# A minibinder against glucose-6-phosphate dehydrogenase

The target is glucose-6-phosphate dehydrogenase from Verrucomicrobiota, possibly a single domain of it. Every structure and every verdict on binding here is a computational prediction rather than a measurement.

Target sequence: MEEALEMTQLNSSEYLGIPVEVGAIDGELKKLWEADEASTNASLMNFLVYTEDPSRLQKNSQTIQELTRENACRAVLIAMNRHAADVKVESWITAHCHLAHGKKSICSEQVSFLLHGRSLGRLRNTVFAHLNSDLPLVFWWQGEFSELFEERLYRLLDRLIFDSSDWADPKAGFRRLLMARSDTKGRMVTQDLSWTRSYFYRLAVARLFDDPMADKAFPEIEGVRVMAQSKHRIAALLLLAWIITRSGWSIQSQESDRVILESREGGEVVVELIWIDGGAPISGLEISAPNFKARVSREAGNPHLSQSICAENHSVDFSGPADFDDSAGLVASQLSRGGKNSLFLNVLPQFVKLLEGGD

Starting design: MLSFLFGRKDDDIDFEELMRRLRDYFDSDNGKHFGRSFEFLFGDDEDDVEEFARALARRYGFNPDEFEELRELFIEFFRRFRRR

Structure prediction before any mutation:
């Protein structure tokens, strides 16, 4: 009686739910469902969140609670404490329930693991045993790829979500990513949040063709400026690589934060990369020609982009949606859009040149 | 048209009105500008057209059947424009 009250109080105050032994997970999940009589399990995917920073486990559970409002899933949270002296596994279960129409609840199961010490084999054998084999496997790898990121793991994934802005060595990270794509014969969808960060900036650029004056000015473009935090250098370079790729431009030379491009018409386009402390991850994009200027800008946390198009006797202002600053918002946004992310792969040749040339 | 689709929302626009305006625009002479925007945004890849249609459906709160009609409309337009 006192023991049951203490367990309930401890479990109800924990962000991860009920502590369970690994062997009891399935049984305790069934008990959890029986206790929540009106609930429906409508999972559409297995959603795995992996971190080698144990302090992230609580925040990841909060993220899953929010994500499951619109994305019913079987969630598996994994934190690895590689520096722990002892080898052990701690696990918890909970469910995130949200009211649908009326009294019906839609619930997503969550199983959380804290792996201490050298638990690499346990990641596969323990964690993957709790997936629904009928559902797609979506894996969000937080941080830099470790030795665990190898063929026996990534051959199982349908989608890999990652953020290359987290990588200390982006060249090595992208090399490993391309190897993984080759090893899976392109079946695994790869989603870099650094690419997701520019979705609405890319829309804003494409919108120039909607404006007859901007469309006419496009062949005369002579300057591009990208303003971003240095932490988000990869997102800025991916956006620039997309512009180069879609415009049919070519890289002529690069020195530090200046890139000289040749346009399809043979003109010179000068690109400046401007690193800003603070602000939004990508805070601005400017495209200019002799009688034309387009500017897209965003302040940190602002849910909207501001765009202006100015030409002789022509001025248009627009306010549209912006991409989220935080990775949880970007993941939610990308999951809701889906897709095979083929355009990301198509810009990589130009991106690699920019990445190597910026050394 | 991208400004209309992703600009500041006024009052409600329902699915049938959006589809009517899109069809009229695609059949007009002005549809060429939207075709160039689509080609620039997506290149040769119809898979990214699906991603775009989902973003619109979410923005306007369209159901799965409405999403499918929207997706088919954009794919049809994309193919028609690129055959030129």
């Amino acid at each position: 009686m006192e023991e049951a009250l203490e367990m309930t109080q401890l479990n109800s105050s924990e962000y991860l739910g009920i502590p369970v032994e690994v062997g009891a997970i399935d049984g305790e999940l069934k008990k959890l469902w029986e206790a929540d009589e009106a609930s429906t399990n409508a999972s559409l995917m297995n959603f795995l969140v992996y971190t080698e920073d144990p302090s992230r486990l609580q925040k990841n559970s909060q993220t899953i609670q929010e994500l499951t409002r619109e994305n019913a899933c079987r969630a598996v949270l994994i934190a690895m404490n590689r520096h722990a002296a002892d080898v052990k596994v701690e696990s918890w279960i909970t469910a995130h329930c949200h009211l649908a129409h009326g009294k019906k609840s839609i619930c997503s199961e969550q199983v959380s693991f804290l792996l201490h010490g050298r638990s690499l084999g346990r990641l596969r054998n323990t964690v993957f045993a709790h997936l629904n084999s009928d559902l797609p496997l979506v894996f969000w790898w937080q941080g830099e790829f470790s030795e665990l990121f190898e063929e026996r793991l990534y051959r199982l994934l349908d989608r890999l979500i990652f953020d290359s802005s987290d990588w200390a060595d982006p060249k090595a990270g992208f090399r490993r990513l391309l190897m993984a794509r080759s090893d899976t014969k392109g079946r695994m969808v790869t989603q870099d949040l650094s690419w997701t960060r520019s979705y609405f900036y890319r829309l804003a650029v494409a919108r120039l063709f909607d404006d007859p004056m901007a469309d006419k000015a496009f062949p005369e473009i002579e300057g591009v400026r990208v303003m971003a935090q240095s932490k988000h250098r990869i997102a800025a370079l991916l956006l620039l690589a997309w512009i180069i790729t879609r415009s049919g431009w070519s890289i002529q030379s690069q020195e530090s934060d200046r890139v000289i491009l040749e346009s399809r018409e043979g003109g010179e386009v000068v690109v400046e990369l401007i690193w800003i402390d603070g602000g939004a991850p990508i805070s601005g994009l400017e495209i200019s020609a002799p009688n034309f200027k387009a500017r897209v800008s965003r302040e940190a946390g602002n849910p909207h982009l501001s765009q202006s198009i100015c030409a002789e006797n022509h001025s248009v202002d627009f306010s549209g949606p912006a991409d989220f600053d935080d990775s949880a918002g970007l993941v939610a946004s990308q999951l809701s859009r889906g897709g095979k992310n083929s355009l990301f792969l198509n810009v990589l040749p130009q991106f690699v040149k920019l990445l190597e040339g910026g050394d | 048209m991208l400004s209309f689709l992703f600009g500041r929302k006024d009052d409600d626009i329902d699915f049938e009105e959006l589809m009517r305006r899109l069809r009229d625009y695609f059949d007009s002479d002005n549809g060429k500008h939207f075709g160039r925007s689509f080609e620039f945004l997506f290149g040769d890849d119809e898979d990214d057209v699906e991603e775009f249609a989902r973003a619109l459906a979410r923005r306007y709160g369209f159901n799965p059947d409405e999403f499918e009609e929207l997706r088919e409309l954009f794919i049809e337009f994309f193919r028609r424009f690129r055959r030129r």

The 84-residue binder meets the target mainly through three helices. From helix 1, L2 and F6 rest against a target surface that includes F200, L203, A206 and R207. From helix 3, F40 settles among the target's V205, A206, F209, F218, W242 and R246, while S37 hydrogen-bonds to the backbone of A206 and D210. Helix 4 and the loop before it offer acidic side chains to the target's R337, K340 and S342.

Mutation positions always refer to the binder. Each mutant is compared with the working design, meaning the best one so far.

## Helix 2, the first loop and the end of helix 4

The first mutant changes Y to N at position 25, in helix 2, where the tyrosine only grazes the target's D210. With this mutation, predicted binding goes up, and the mutant becomes the working design. N25 has no stable contact with the target, but the pose shifts. The binder's S3 gains hydrogen bonds to target D210 and its L5 reaches L203, while its F6 leaves F200 and P321. The benefit is probably indirect, arising from how helix 1 now sits.

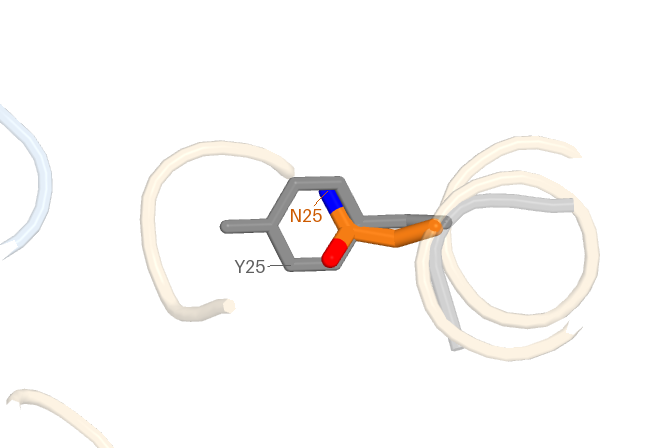
Y to N at position 25, with the old binder laid onto the new pose; close-ups show old side chains in gray, new ones in orange and target residues in blue, though none is near enough here. The close-ups each come from a single predicted structure, whose polar contacts are dashed; the text counts only contacts that most of the models share.

Next comes K to Q at position 9, a loop residue that brushes the target's S319. Predicted affinity stands about level with that of the working design, which is kept. Glutamine brushes S319 just as lightly, so the positive charge seems to contribute little.

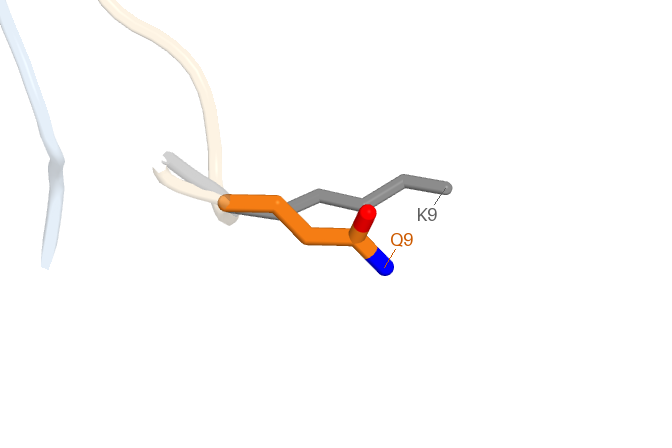
K to Q at position 9, with no target residue near enough to draw.

In helix 4, R to Y at position 59 replaces an arginine that lies against the target's F200, P303 and P321 and hydrogen-bonds to the backbone of P303 and A322. For modelled binding, the mutation is harmful, and it is dropped. Tyrosine keeps only the contact with P321. The binder's F6 returns to F200 and P321, but its S3 loses a hydrogen bond to D210. A rigid ring probably cannot match arginine's reach to backbone carbonyls.

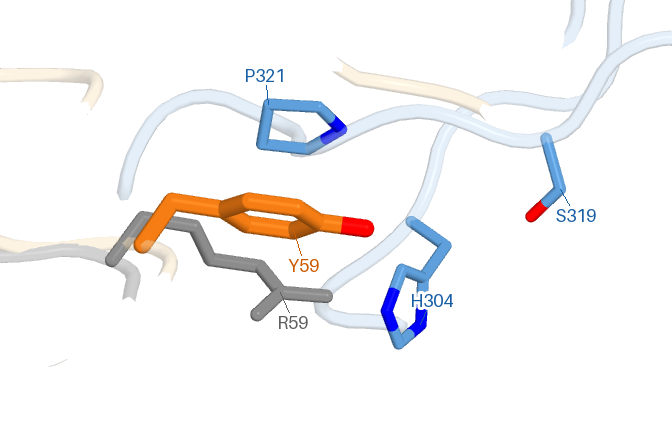
R to Y at position 59, with the old binder laid onto the new pose, beside target H304, S319 and P321.

## Helix 3 and the first loop

One mutant combines D to V at position 12 with R to E at position 36. The loop aspartate hydrogen-bonds to the target's H304, and the helix 3 arginine leans on F209 and forms a salt bridge with D215. When both are applied, binding is predicted to go down, so neither is kept. Both new residues lack lasting target contacts, and the binder's S3 loses its bonds to R207 and D210. Glutamate may be repelled by D215, and valine's side chain cannot hydrogen-bond, but the two effects cannot be separated.

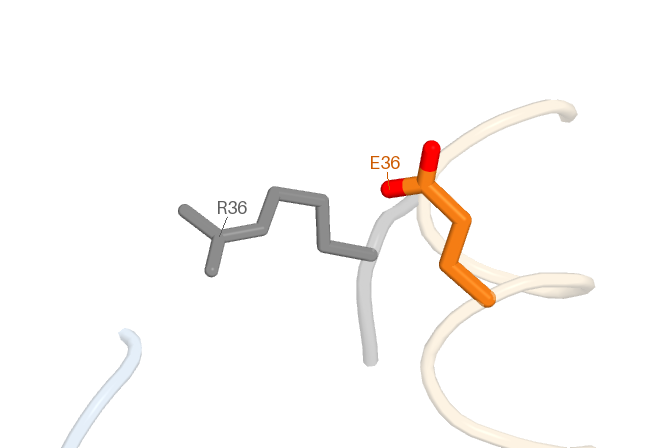
R to E at position 36, with the old binder laid onto the new pose and no target residue near enough to draw.

Another pair is S to K at position 37 and F to M at position 40. The serine hydrogen-bonds to the target's D210, and the phenylalanine nestles among A206, F209, W242 and R246. Computed affinity falls far below that of the working design, and the pair is discarded. The mutant cannot be placed reliably on the target. Lysine may be too long for the serine's space, or methionine may fill the pocket less well than a ring; either could be responsible.

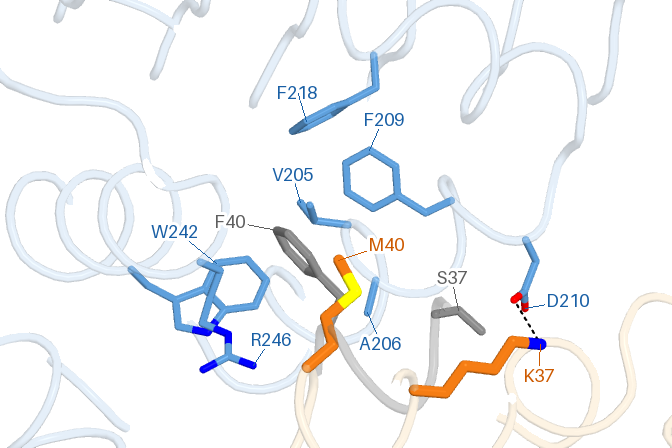
S to K at position 37 and F to M at position 40, with target V205, A206, F209, D210, F218, W242 and R246.

Back in the first loop, R to N at position 8 removes an arginine that hydrogen-bonds to the backbone of the target's D317. The mutation is of little consequence for predicted binding and is not adopted. Asparagine makes no persistent contact, which suggests that this peripheral bond is dispensable.

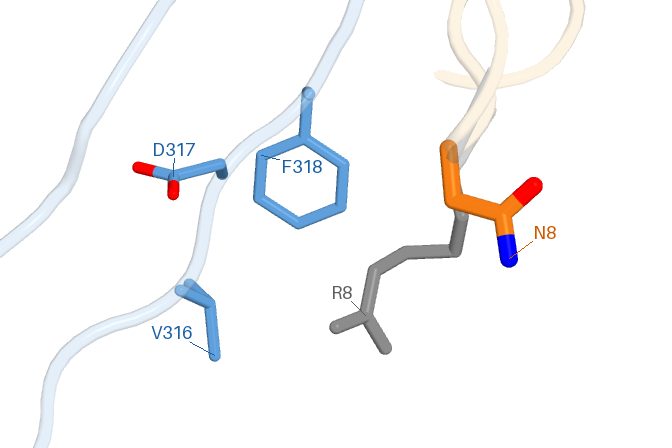
R to N at position 8, near target V316, D317 and F318.

F to W at position 42 alters a helix 3 residue that meets the target through a backbone hydrogen bond to R246. With tryptophan here, binding is expected to drop sharply, and the phenylalanine stays. No dependable pose emerges. The contacts do not explain this, since tryptophan offers the same backbone, though its larger ring may disturb the binder's own packing.

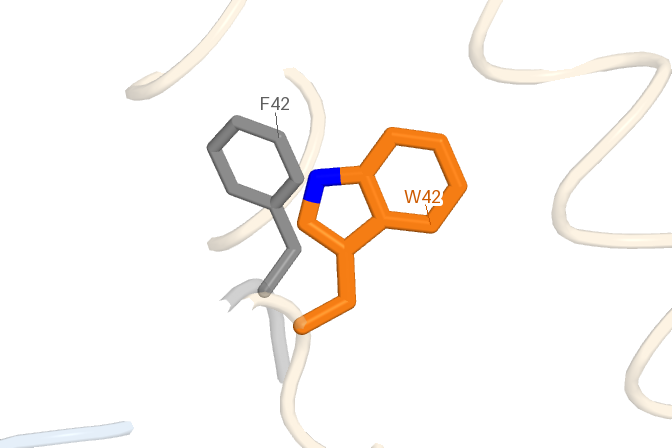
F to W at position 42, with no target residue near enough to draw.

S to N at position 37 changes only the serine that bonds to the target's D210. Predicted affinity stands far below that of the working design, so serine is retained. The complex again has no trustworthy arrangement. Asparagine can donate hydrogen bonds too, so size or geometry is the likelier problem. That reading also fits the earlier lysine, and leaves the effect of methionine at position 40 unknown.

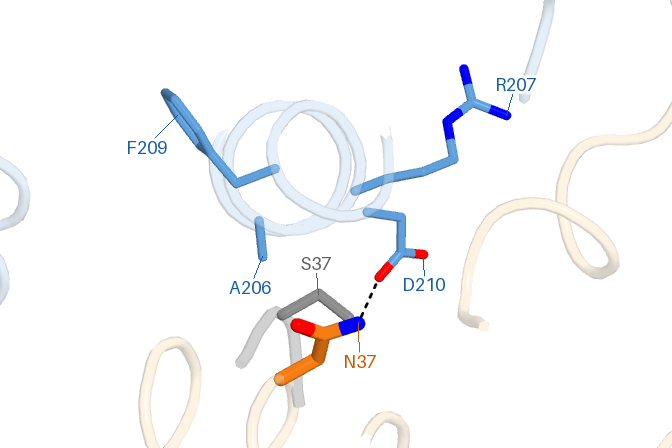
S to N at position 37, with target A206, R207, F209 and D210.

## Helix 4 and the flanks of the hydrophobic patch

A to V at position 55 enlarges a helix 4 residue that touches the target's Y199. For computed binding, the mutation is beneficial, and it joins the working design. Valine contacts Y199, F200 and R337. The pose shifts, returning the binder's F6 to F200 and P321 while its L5 loses L203 and P321. The added methyl groups plausibly fill space beside the target's aromatic rings.

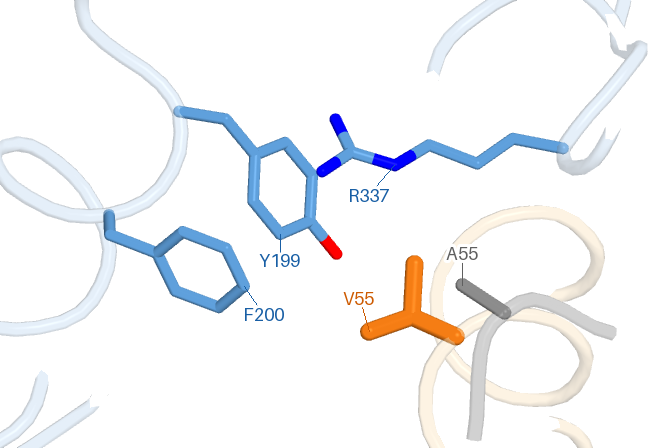
A to V at position 55, with the old binder laid onto the new pose, beside target Y199, F200 and R337.

F to N at position 34, in helix 3, replaces a ring that only skims the target's D210. Predicted binding stays roughly flat, and the working design is unchanged. Asparagine holds no regular contact, and a few neighboring contacts come and go. The ring apparently adds little to the interface.

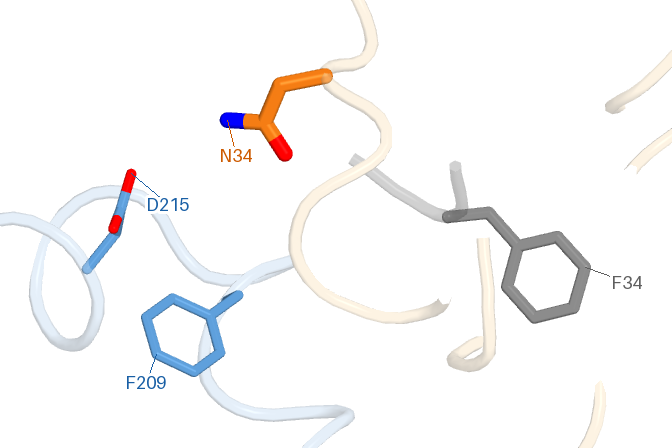
F to N at position 34, with the old binder laid onto the new pose, near target F209 and D215.

G to Y at position 7 puts a large side chain just after helix 1, where glycine lightly touches the target's F318 and S319. Modelled affinity stands below that of the working design, and glycine remains. Tyrosine touches the same residues just as faintly, so contacts do not account for the loss. The loop may need a backbone shape that glycine adopts more easily.

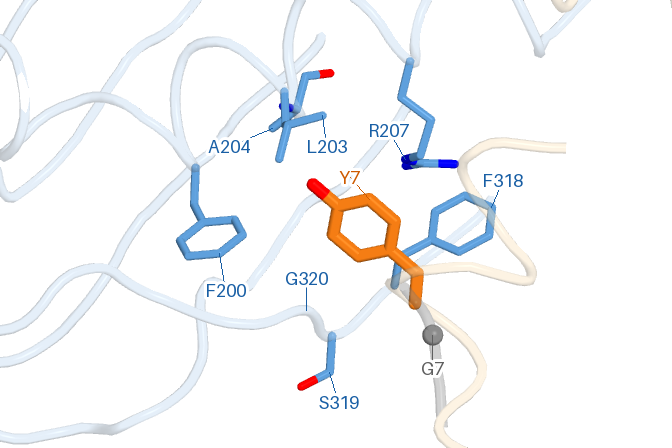
G to Y at position 7, with target F200, L203, A204, R207, F318, S319 and G320.

F to I at position 40 comes together with R to Y at position 58. The phenylalanine fills the pocket lined by the target's V205, A206, F209, F218, W242, R246 and S247. The helix 4 arginine forms a salt bridge with the target's E70 and both touches and hydrogen-bonds to S336. For predicted binding, the pair is very harmful, and both are set aside. The binder finds no convincing position. Isoleucine may underfill the pocket, and tyrosine cannot form the salt bridge, but neither mutation is tested alone.

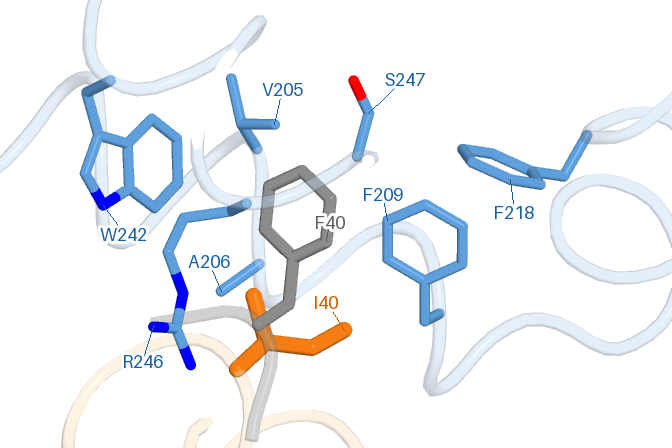
F to I at position 40, with target V205, A206, F209, F218, W242, R246 and S247.

## The start of helix 4, and helix 5

D to Y at position 45 is paired with D to E at position 48. D45, in the loop, touches and hydrogen-bonds to the target's S342, while D48, in helix 4, bonds to the backbone of L343. When both are applied, predicted binding goes up, and both enter the working design. Y45 lies across S342, L343 and N346 and hydrogen-bonds to N346. E48 keeps the backbone bond, rests against L343 and adds a salt bridge with R337. The binder's D47 also picks up bonds to the backbone of K340 and N341, although its V55 loses R337. Greater reach may help at both positions, but the credit belongs to the pair.

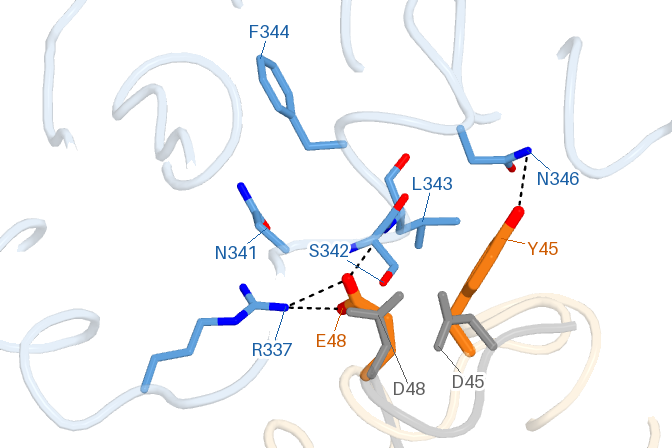
D to Y at position 45 and D to E at position 48, with target R337, N341, S342, L343, F344 and N346.

F to M at position 78 changes a helix 5 residue with no sustained target contact. Expected affinity is about level with that of the working design, and the mutation is left out. Methionine also stays clear of the target, so a similarly hydrophobic replacement seems tolerated.

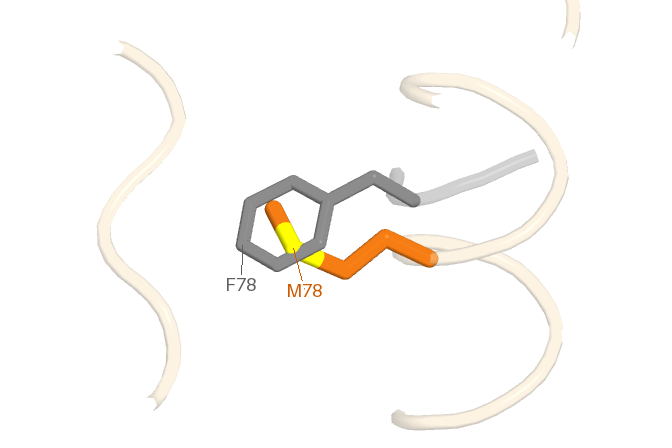
F to M at position 78, with no target residue near enough to draw.

## What this target wants

The best design carries N25, Y45, E48 and V55. It is predicted to bind far better than the starting design, with a confidently modelled interface.

Final design: MLSFLFGRKDDDIDFEELMRRLRDNFDSDNGKHFGRSFEFLFGDYEDEVEEFARVLARRYGFNPDEFEELRELFIEFFRRFRRR

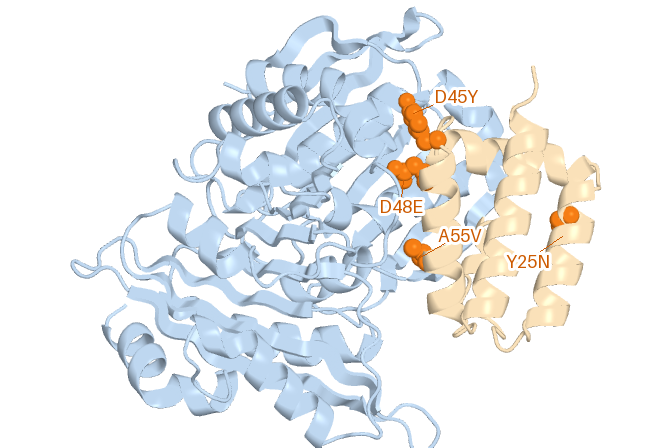
The final complex, with the target in pale blue, the binder in pale orange and the side chains that differ from the start as orange spheres.

The predictions favor a hydrophobic center. The binder's L2, F6 and L41 cover the target helix around L203 and A206, and a valine at position 55 meets Y199 and F200. The binder's F40 fills the pocket by F209 and W242. An aromatic ring is the safest choice there, although both replacements come with a second mutation.

Around that center, the models favor closely fitted polar groups: serines at positions 3 and 37 for the target's D210, arginine at 36 for D215, and acidic residues at 47, 48 and 51 for the stretch from Q334 to L343. Tyrosine at 45 and glutamate at 48 are supported as a pair.

The predictions argue against a larger residue at 37, tryptophan at 42, tyrosine at 7 or 59, and valine at 12 combined with glutamate at 36. Positions 8, 9, 34 and 78 tolerate the substitutions tried. Asparagine is favored over tyrosine at 25, showing that a residue with almost no target contact can still influence the modelled pose.